# Mutating a nanobody against a Sphingobium DUF1330 protein

The target is a DUF1330 domain-containing protein from unclassified Sphingobium.

Target sequence: MTIYIVSAMDKHDERLYAEYEADAHATFAGHDDIEILAISDHVRAIEGEPPGQRMVLIRAADEAAFDRWYHSPAYQAAKAKRLAASHARFTVMLD

Starting nanobody, numbered sequentially: QVQLQESGGGLVQPGGSLRLSCAASGTIKLQSSWGWYRQAPGKERELVASIVLAVNTEYAESVEGRFTISRDNVKNTLYLQMNSLKPEDTAMYYCRDDSSDSWGQGTQVTVSS

This is the structural model for those sequences.
């Protein structure tokens, strides 16, 4: 069952975040059942308040597909840079 | 299998501009690095510019400030706007999608008076 993951965050170290991105894009190799559908640093509220400066929308074939990628050693190593470079507002699964 | 086709090369005088295009046969995922490489005679192929995650761009030091990479997801096309061209920019320019390890056949850029 297809699921979606939505993240919102504020970056406070743009250089370190870019290093995370360089590491992170490579971690999708071998995970063809995960896809980034949208990513933006220019979040505009239509109603309410923007939940963060940056948002990411991910589609996964199912929760197991997301878990395999998210908990992979390569992504976990990259994630350390993201956590050091940004303040997470949320990361949620829509199932 | 994604196929890439470059266009827009040509002969231009120093100080001139060219816009290269790379048409993809299908969607290039945002998580893939999609970029331009060049190879001058007798030299190794080198990265010119790449884009990943929609907004993360990288430029070779020799072209920064003069070249701009962009992508159009509706047309499945990658662009390289090259301004203030110099003779040292003369090379065959190639488009590459790293997730599929796909290369185009190249387009020649020649900067000469």
């Amino acid at each position: 069952m297809t699921i979606y993951i939505v993240s919102a965050m504020d970056k406070h170290d743009e250089r370190l975040y870019a290093e995370y991105e360089a590491d992170a894009h490579a971690t999708f190799a071998g995970h063809d059942d995960i896809e980034i559908l949208a990513i933006s640093d220019h979040v505009r509220a239509i109603e309410g308040e923007p939940p963060g400066q940056r948002m990411v929308l991910i589609r996964a074939a199912d929760e197991a597909a997301f878990d395999r990628w998210y908990h992979s050693p390569a992504y976990q190593a990259a994630k350390a840079k993201r956590l050091a470079a940004s303040h997470a507002r949320f990361t949620v699964m829509l199932d | 299998q994604v196929q890439l086709q470059e266009s827009g090369g040509g002969l231009v005088q120093p100080g001139g501009s060219l816009r290269l295009s790379c048409a993809a046969s299908g969607t290039i995922k945002l998580q893939s690095s999609w970029g331009w490489y060049r190879q001058a005679p007798g030299k190794e192929r080198e990265l010119v510019a790449s884009i990943v995650l929609a907004v993360n761009t990288e430029y070779a030091e020799s072209v920064e400030g003069r070249f701009t990479i962009s992508r159009d997801n509706v047309k499945n096309t990658l662009y390289l706007q090259m301004n203030s061209l110099k003779p040292e920019d003369t090379a065959m320019y190639y488009c590459r999608d790293d997730s599929s390890d796909s290369w185009g056949q190249g387009t020649q850029v020649t900067v000469s008076s």

Every complex here is modeled, so the structures and binding outcomes are predictions, not measurements.

## CDR1 and CDR2: binder positions 31 and 56

The first design mutates binder Gln31 to Lys and Asn56 to Asp. Gln31, in CDR1, rests against target Phe28, hydrogen-bonds to the backbone of Ile34 and Ile36, and bonds to His25 through its own backbone. Asn56, in CDR2, hydrogen-bonds to target Glu21. The likely effect is much weaker predicted binding. No reliable complex emerges, and either mutation could be responsible.

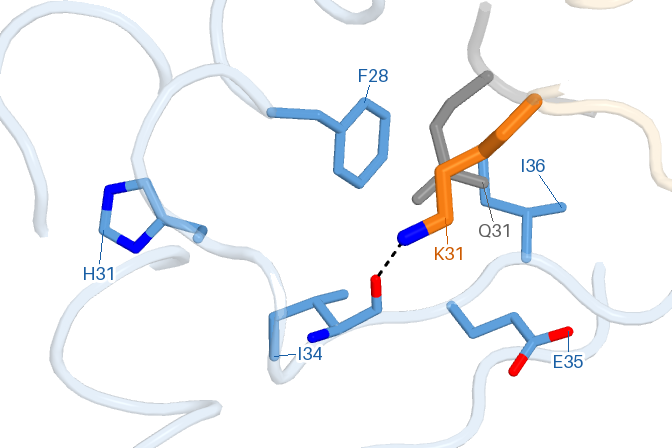
Gln31 to Lys near target Phe28, Ile34 and Ile36, with the old side chain gray, the new one orange and target residues blue. In every panel, a dashed line is a polar contact in that particular model; a bond that most other predictions lack is treated as absent in the text.

Next, binder Gln31 to Val alone replaces that partner of the target backbone. Applied to the current lead, still the starting nanobody, it heavily disfavors predicted binding. The model finds no convincing placement, probably because valine is short and its side chain cannot hydrogen-bond.

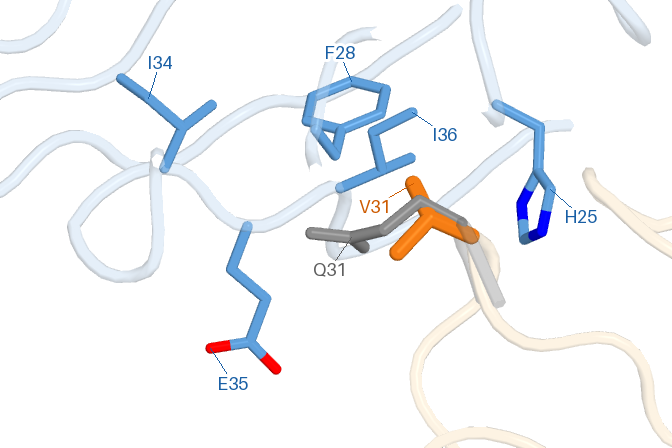
Gln31 to Val beside target Phe28, Ile34 and Ile36.

Binder Ser33 to Thr comes with Asn56 to Arg. Ser33 grazes target His25, while Asn56 holds target Glu21. With both included, the binder is expected to track the current lead closely, and neither is kept. Thr33 still grazes His25, and Arg56 forms a salt bridge with Glu21, plausibly trading one polar link for another.

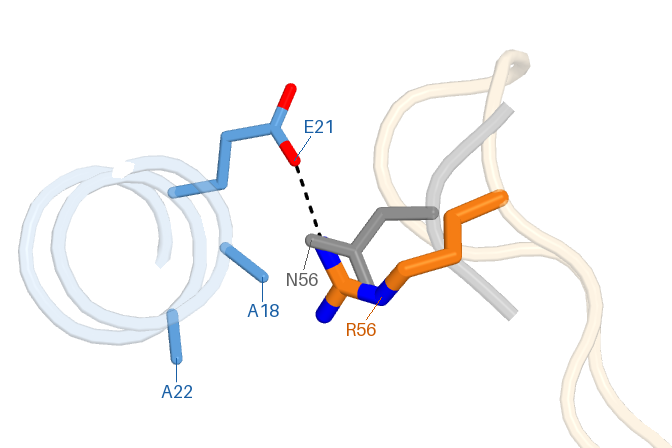
Asn56 to Arg beside target Ala18, Glu21 and Ala22.

Binder Asn56 to Leu swaps the amide facing target Glu21 for a similarly sized hydrocarbon. In the prediction, this variant seems to bind far less strongly than the current lead. There is no dependable structure to inspect, but I suspect the missing polar link.

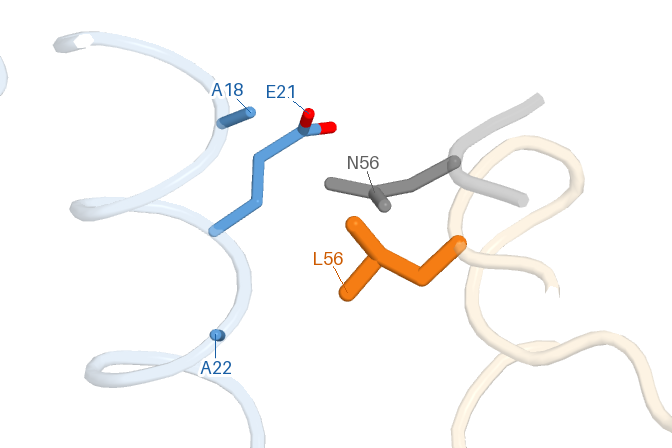
Asn56 to Leu with target Ala18, Glu21 and Ala22.

## CDR2 between the target's helix and strand

Binder Lys29 to Gly is paired with Leu53 to Tyr. Lys29 lies against target Glu35, and Leu53 sits between the target's helical Glu21 and strand residue Ile39. Predicted affinity falls sharply relative to the current lead. Without a credible complex, I can't separate the lost lysine from the added tyrosine.

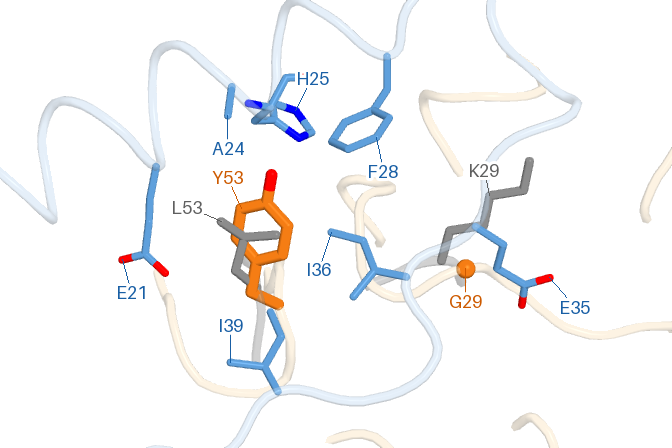
Leu53 to Tyr and Lys29 to Gly among target Glu21, Glu35 and Ile39.

Binder Leu53 to Lys changes only the residue touching target Glu21 and Ile39. I'd call it a heavy loser for predicted binding. The nanobody finds no reliable position, perhaps because partly burying a charge costs more than nearby Glu21 can repay.

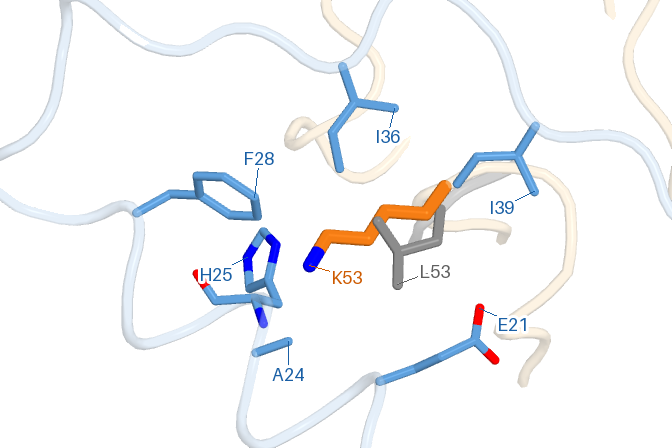
Leu53 to Lys among target Glu21, Phe28 and Ile39.

Binder Leu53 to Phe puts a ring in that same spot between target Glu21 and Ile39. The predicted effect is stronger binding, and this becomes the current lead. Phe53 keeps both contacts and adds target Ala24, His25, Phe28 and Ile36. Filling this largely hydrophobic space apparently outweighs losing binder Gln31's backbone bond to His25.

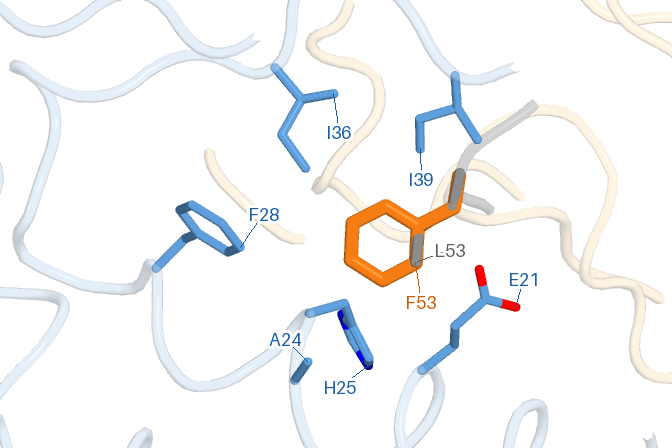
Leu53 to Phe among target Ala24, His25, Phe28 and Ile36.

Now come binder Ala54 to Val and Asn56 to Leu. Ala54 has no consistent contact, while Asn56 here hydrogen-bonds to target Glu21 and the Ala18 backbone. Applied to the current lead, the pair disfavors modeled binding. Val54 brushes target Ile39, and Leu56 leans on target Glu21 and Ala22 without hydrogen bonds, which looks like the costlier change.

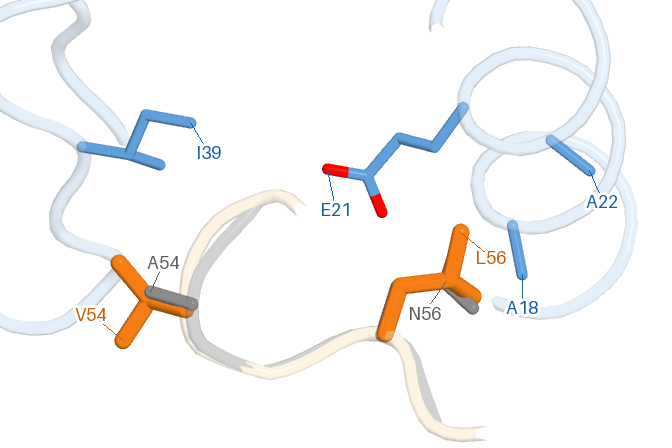
Asn56 to Leu and Ala54 to Val near target Glu21, Ala22 and Ile39.

Binder Asn56 to Leu, now alone on the Phe53 background, again replaces the partner of target Ala18 and Glu21. As long as it is included, the binder is predicted to underperform the current lead. Leu56 meets target Glu21 and Ala22, but nonpolar contact seems a poor substitute for hydrogen bonds.

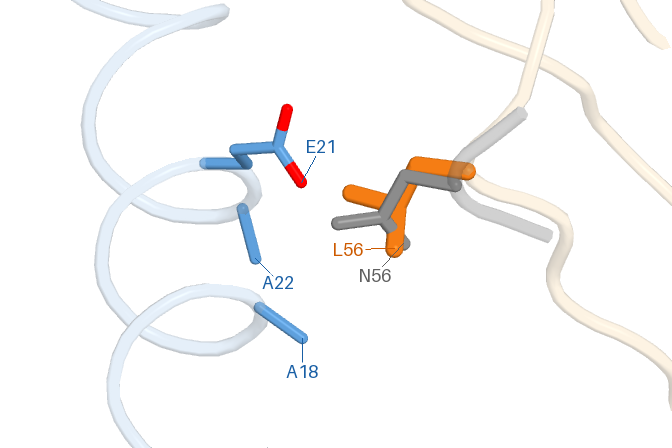
Asn56 to Leu facing target Ala18, Glu21 and Ala22.

Binder Phe53 to Met exchanges the ring spanning the target's helix and strand for a flexible chain. This variant seems, as modeled, to bind about as strongly as the current lead, so Phe53 stays. Met53 touches only target Glu21, His25 and Ile36, though small contact gains elsewhere may compensate. Aromaticity appears optional.

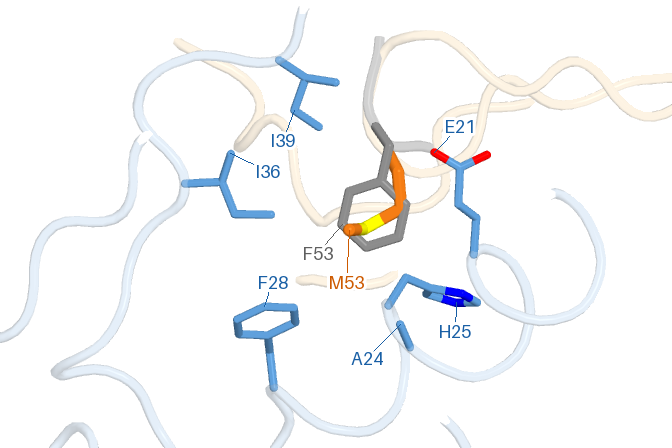
Phe53 to Met among target Glu21, His25 and Ile36.

## Around target Glu21, His25 and Ile39

Binder Ser33 to Val joins Asn56 to Leu. Ser33 skims target His25, and Asn56 bonds to target Ala18 and Glu21. Computed affinity falls relative to the current lead. Val33 settles against His25, and Leu56 against target Ala18, Glu21 and Ala22, apparently without making up for the lost hydrogen bonds.

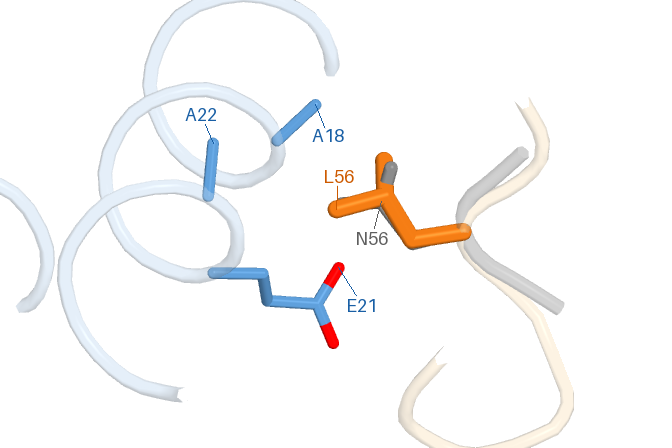
Asn56 to Leu alongside target Ala18, Glu21 and Ala22.

Binder Ser33 to Asn and Asn56 to His alter those same contacts with target His25, Ala18 and Glu21. I'd call the pair a loser for predicted binding. Asn33 hardly reaches His25, and His56 touches Ala18 and Glu21 without hydrogen bonding. Polarity may need the proper geometry to help, although neither mutation is isolated.

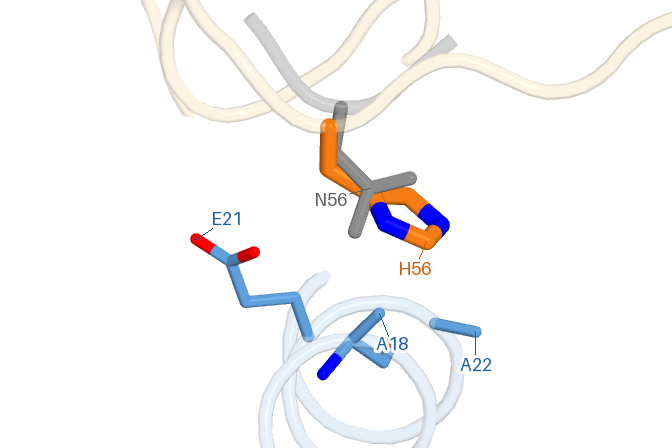
Asn56 to His beside target Ala18, Glu21 and Ala22.

Binder Ser33 to Val returns with Val55 to Asp. Ser33 lightly touches target His25, and Val55 has no steady partner. The likely effect is stronger computed binding, and both mutations enter the current lead. Val33 makes fuller contact with His25, while Asp55 sits near the like charges of target Glu21 and Asp41. That should be unfavorable, so these contacts don't fully explain the gain.

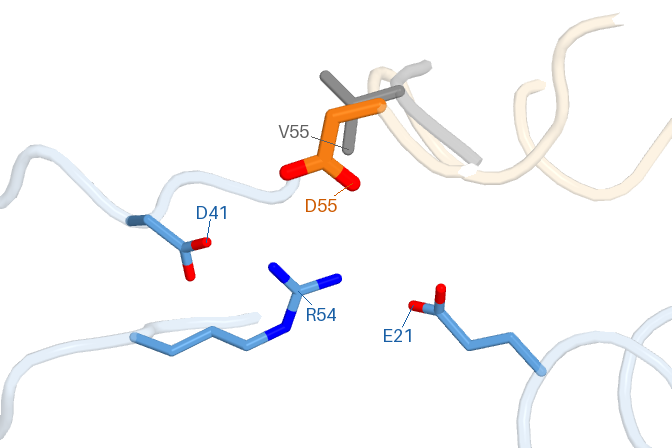
Val55 to Asp near target Glu21, Asp41 and Arg54.

Binder Ala54 to Val, alone this time, enlarges a residue with no regular target contact. Applied to the current lead, it favors predicted binding and is carried forward. Val54 rests on target Ile39, a hydrophobic contact that probably explains the gain, even though binder Phe53 loses touch with target Ala24 and Phe28.

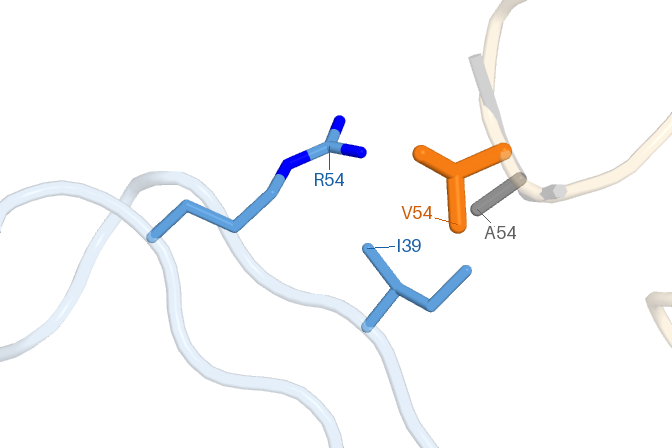
Binder Ala54 to Val near target Ile39 and Arg54.

## The target's strand edge and the interface periphery

Binder Gln31 to Arg accompanies Val33 to Leu. Gln31 holds the backbone of target Ile34 and Ile36, and Val33 touches target His25. With these included, the binder is expected to underperform the current lead. Leu33 keeps the His25 contact. Arg31 forms a salt bridge with target Asp32 and bonds to the backbone of Phe28, His31 and Ile34, but not Ile36. That missing bond may matter, though Leu33 could also contribute.

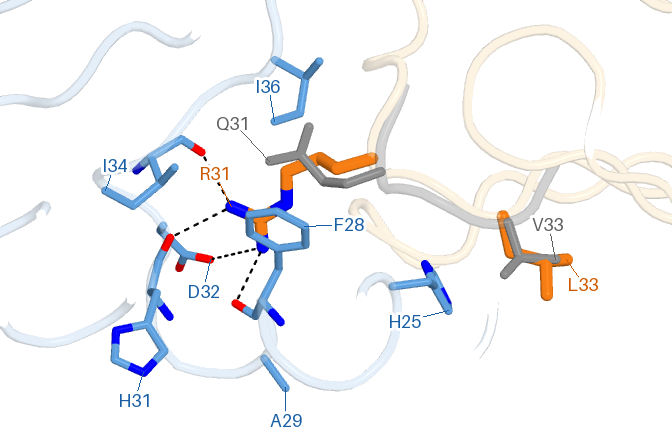
Gln31 to Arg and Val33 to Leu near target His25, Asp32 and Ile34.

Binder Glu58 to Lys, in CDR2, and Ser99 to Lys, in CDR3, change residues with no lasting target contact. The modeled variant seems to bind more strongly than the current lead and replaces it. Neither lysine steadily contacts the target. Binder Gln31 regains its bond to target His25 and nestles against Glu35 and Ile36, while binder Val33 loses His25 and binder Phe53 loses Ile36. Added positive charge might suit this acidic target, but direct contacts offer no explanation.

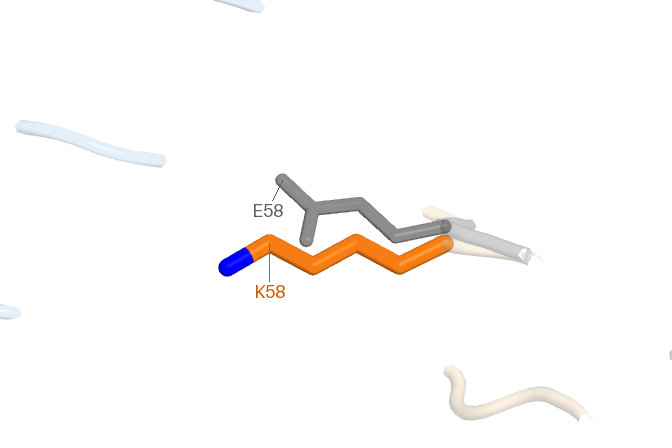
Glu58 to Lys, with no target residue close enough to draw.

Binder Gln31 to Trp and Phe53 to Tyr enlarge the strand-binding glutamine and the ring touching target Glu21, His25, Phe28 and Ile39. Predicted affinity drops far below the current lead's. No trustworthy complex results. Tryptophan may crowd the strand, or the tyrosine hydroxyl may be costly to bury.

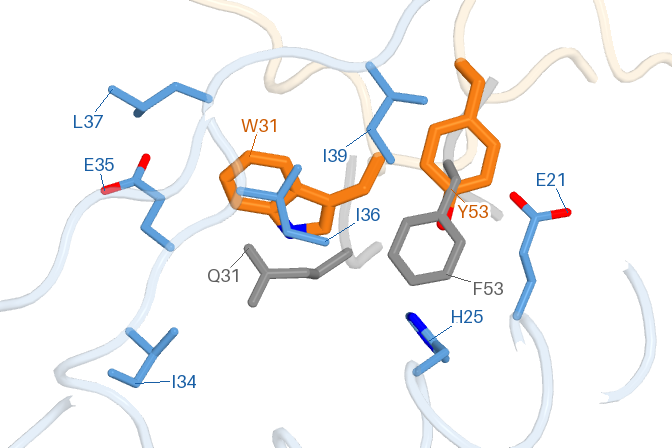
Gln31 to Trp and Phe53 to Tyr near target His25, Ile36 and Ile39.

Binder Leu30 to Ser and Phe53 to Gly shrink the leucine covering target Ile36, Ala38 and Ile39 and remove the ring between helix and strand. I'd call this a major loser for predicted binding. The model cannot place the nanobody confidently, presumably because so much hydrophobic surface is gone.

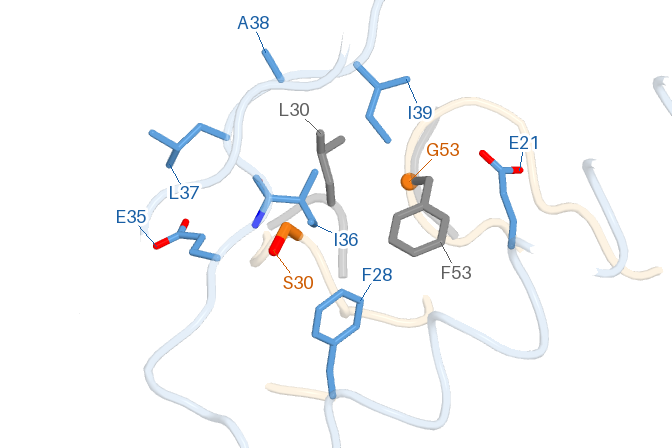
Leu30 to Ser and Phe53 to Gly, laid onto the earlier design's pose, near target Phe28, Ile36 and Ile39.

## The whole interface

The best design carries Ser33 to Val, Leu53 to Phe, Ala54 to Val, Val55 to Asp, Glu58 to Lys and Ser99 to Lys. Its predicted binding is far stronger than the starting nanobody's. In its confidently modeled interface, binder Asp55 forms a salt bridge with target Arg54, possibly offsetting the nearby like charges.

Final sequence: QVQLQESGGGLVQPGGSLRLSCAASGTIKLQSVWGWYRQAPGKERELVASIVFVDNTKYAESVEGRFTISRDNVKNTLYLQMNSLKPEDTAMYYCRDDKSDSWGQGTQVTVSS

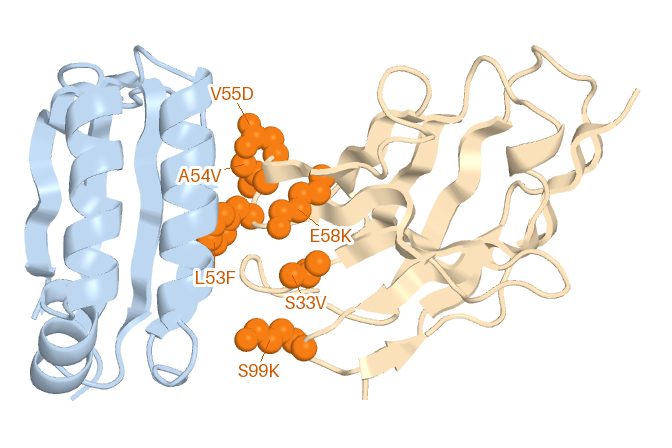
The final complex, with the target pale blue, the binder pale orange and side chains that differ from the start as orange spheres.

The predictions favor a hydrophobic center flanked by polar anchors, all supplied by CDR1 and CDR2. Binder position 53 wants a large nonpolar side chain, Phe or Met, between the target's helix and strand, with binder Leu30 and Val54 covering the strand around target Ile39.

On one side, binder Gln31 hydrogen-bonds to the target's strand backbone, and every design replacing it is predicted to bind worse. On the other, binder position 56 wants a polar link to target Glu21, from Asn or possibly Arg. Binder Val33 with Asp55, and Lys58 with Lys99, are favored as pairs, with individual credit unresolved.

The predictions argue against Val at binder position 31, Lys at 53 and Leu at 56, and against stripping the hydrophobic side chains from 30 and 53 together. Tyr at 53 is also suspect, though it appears only alongside other mutations.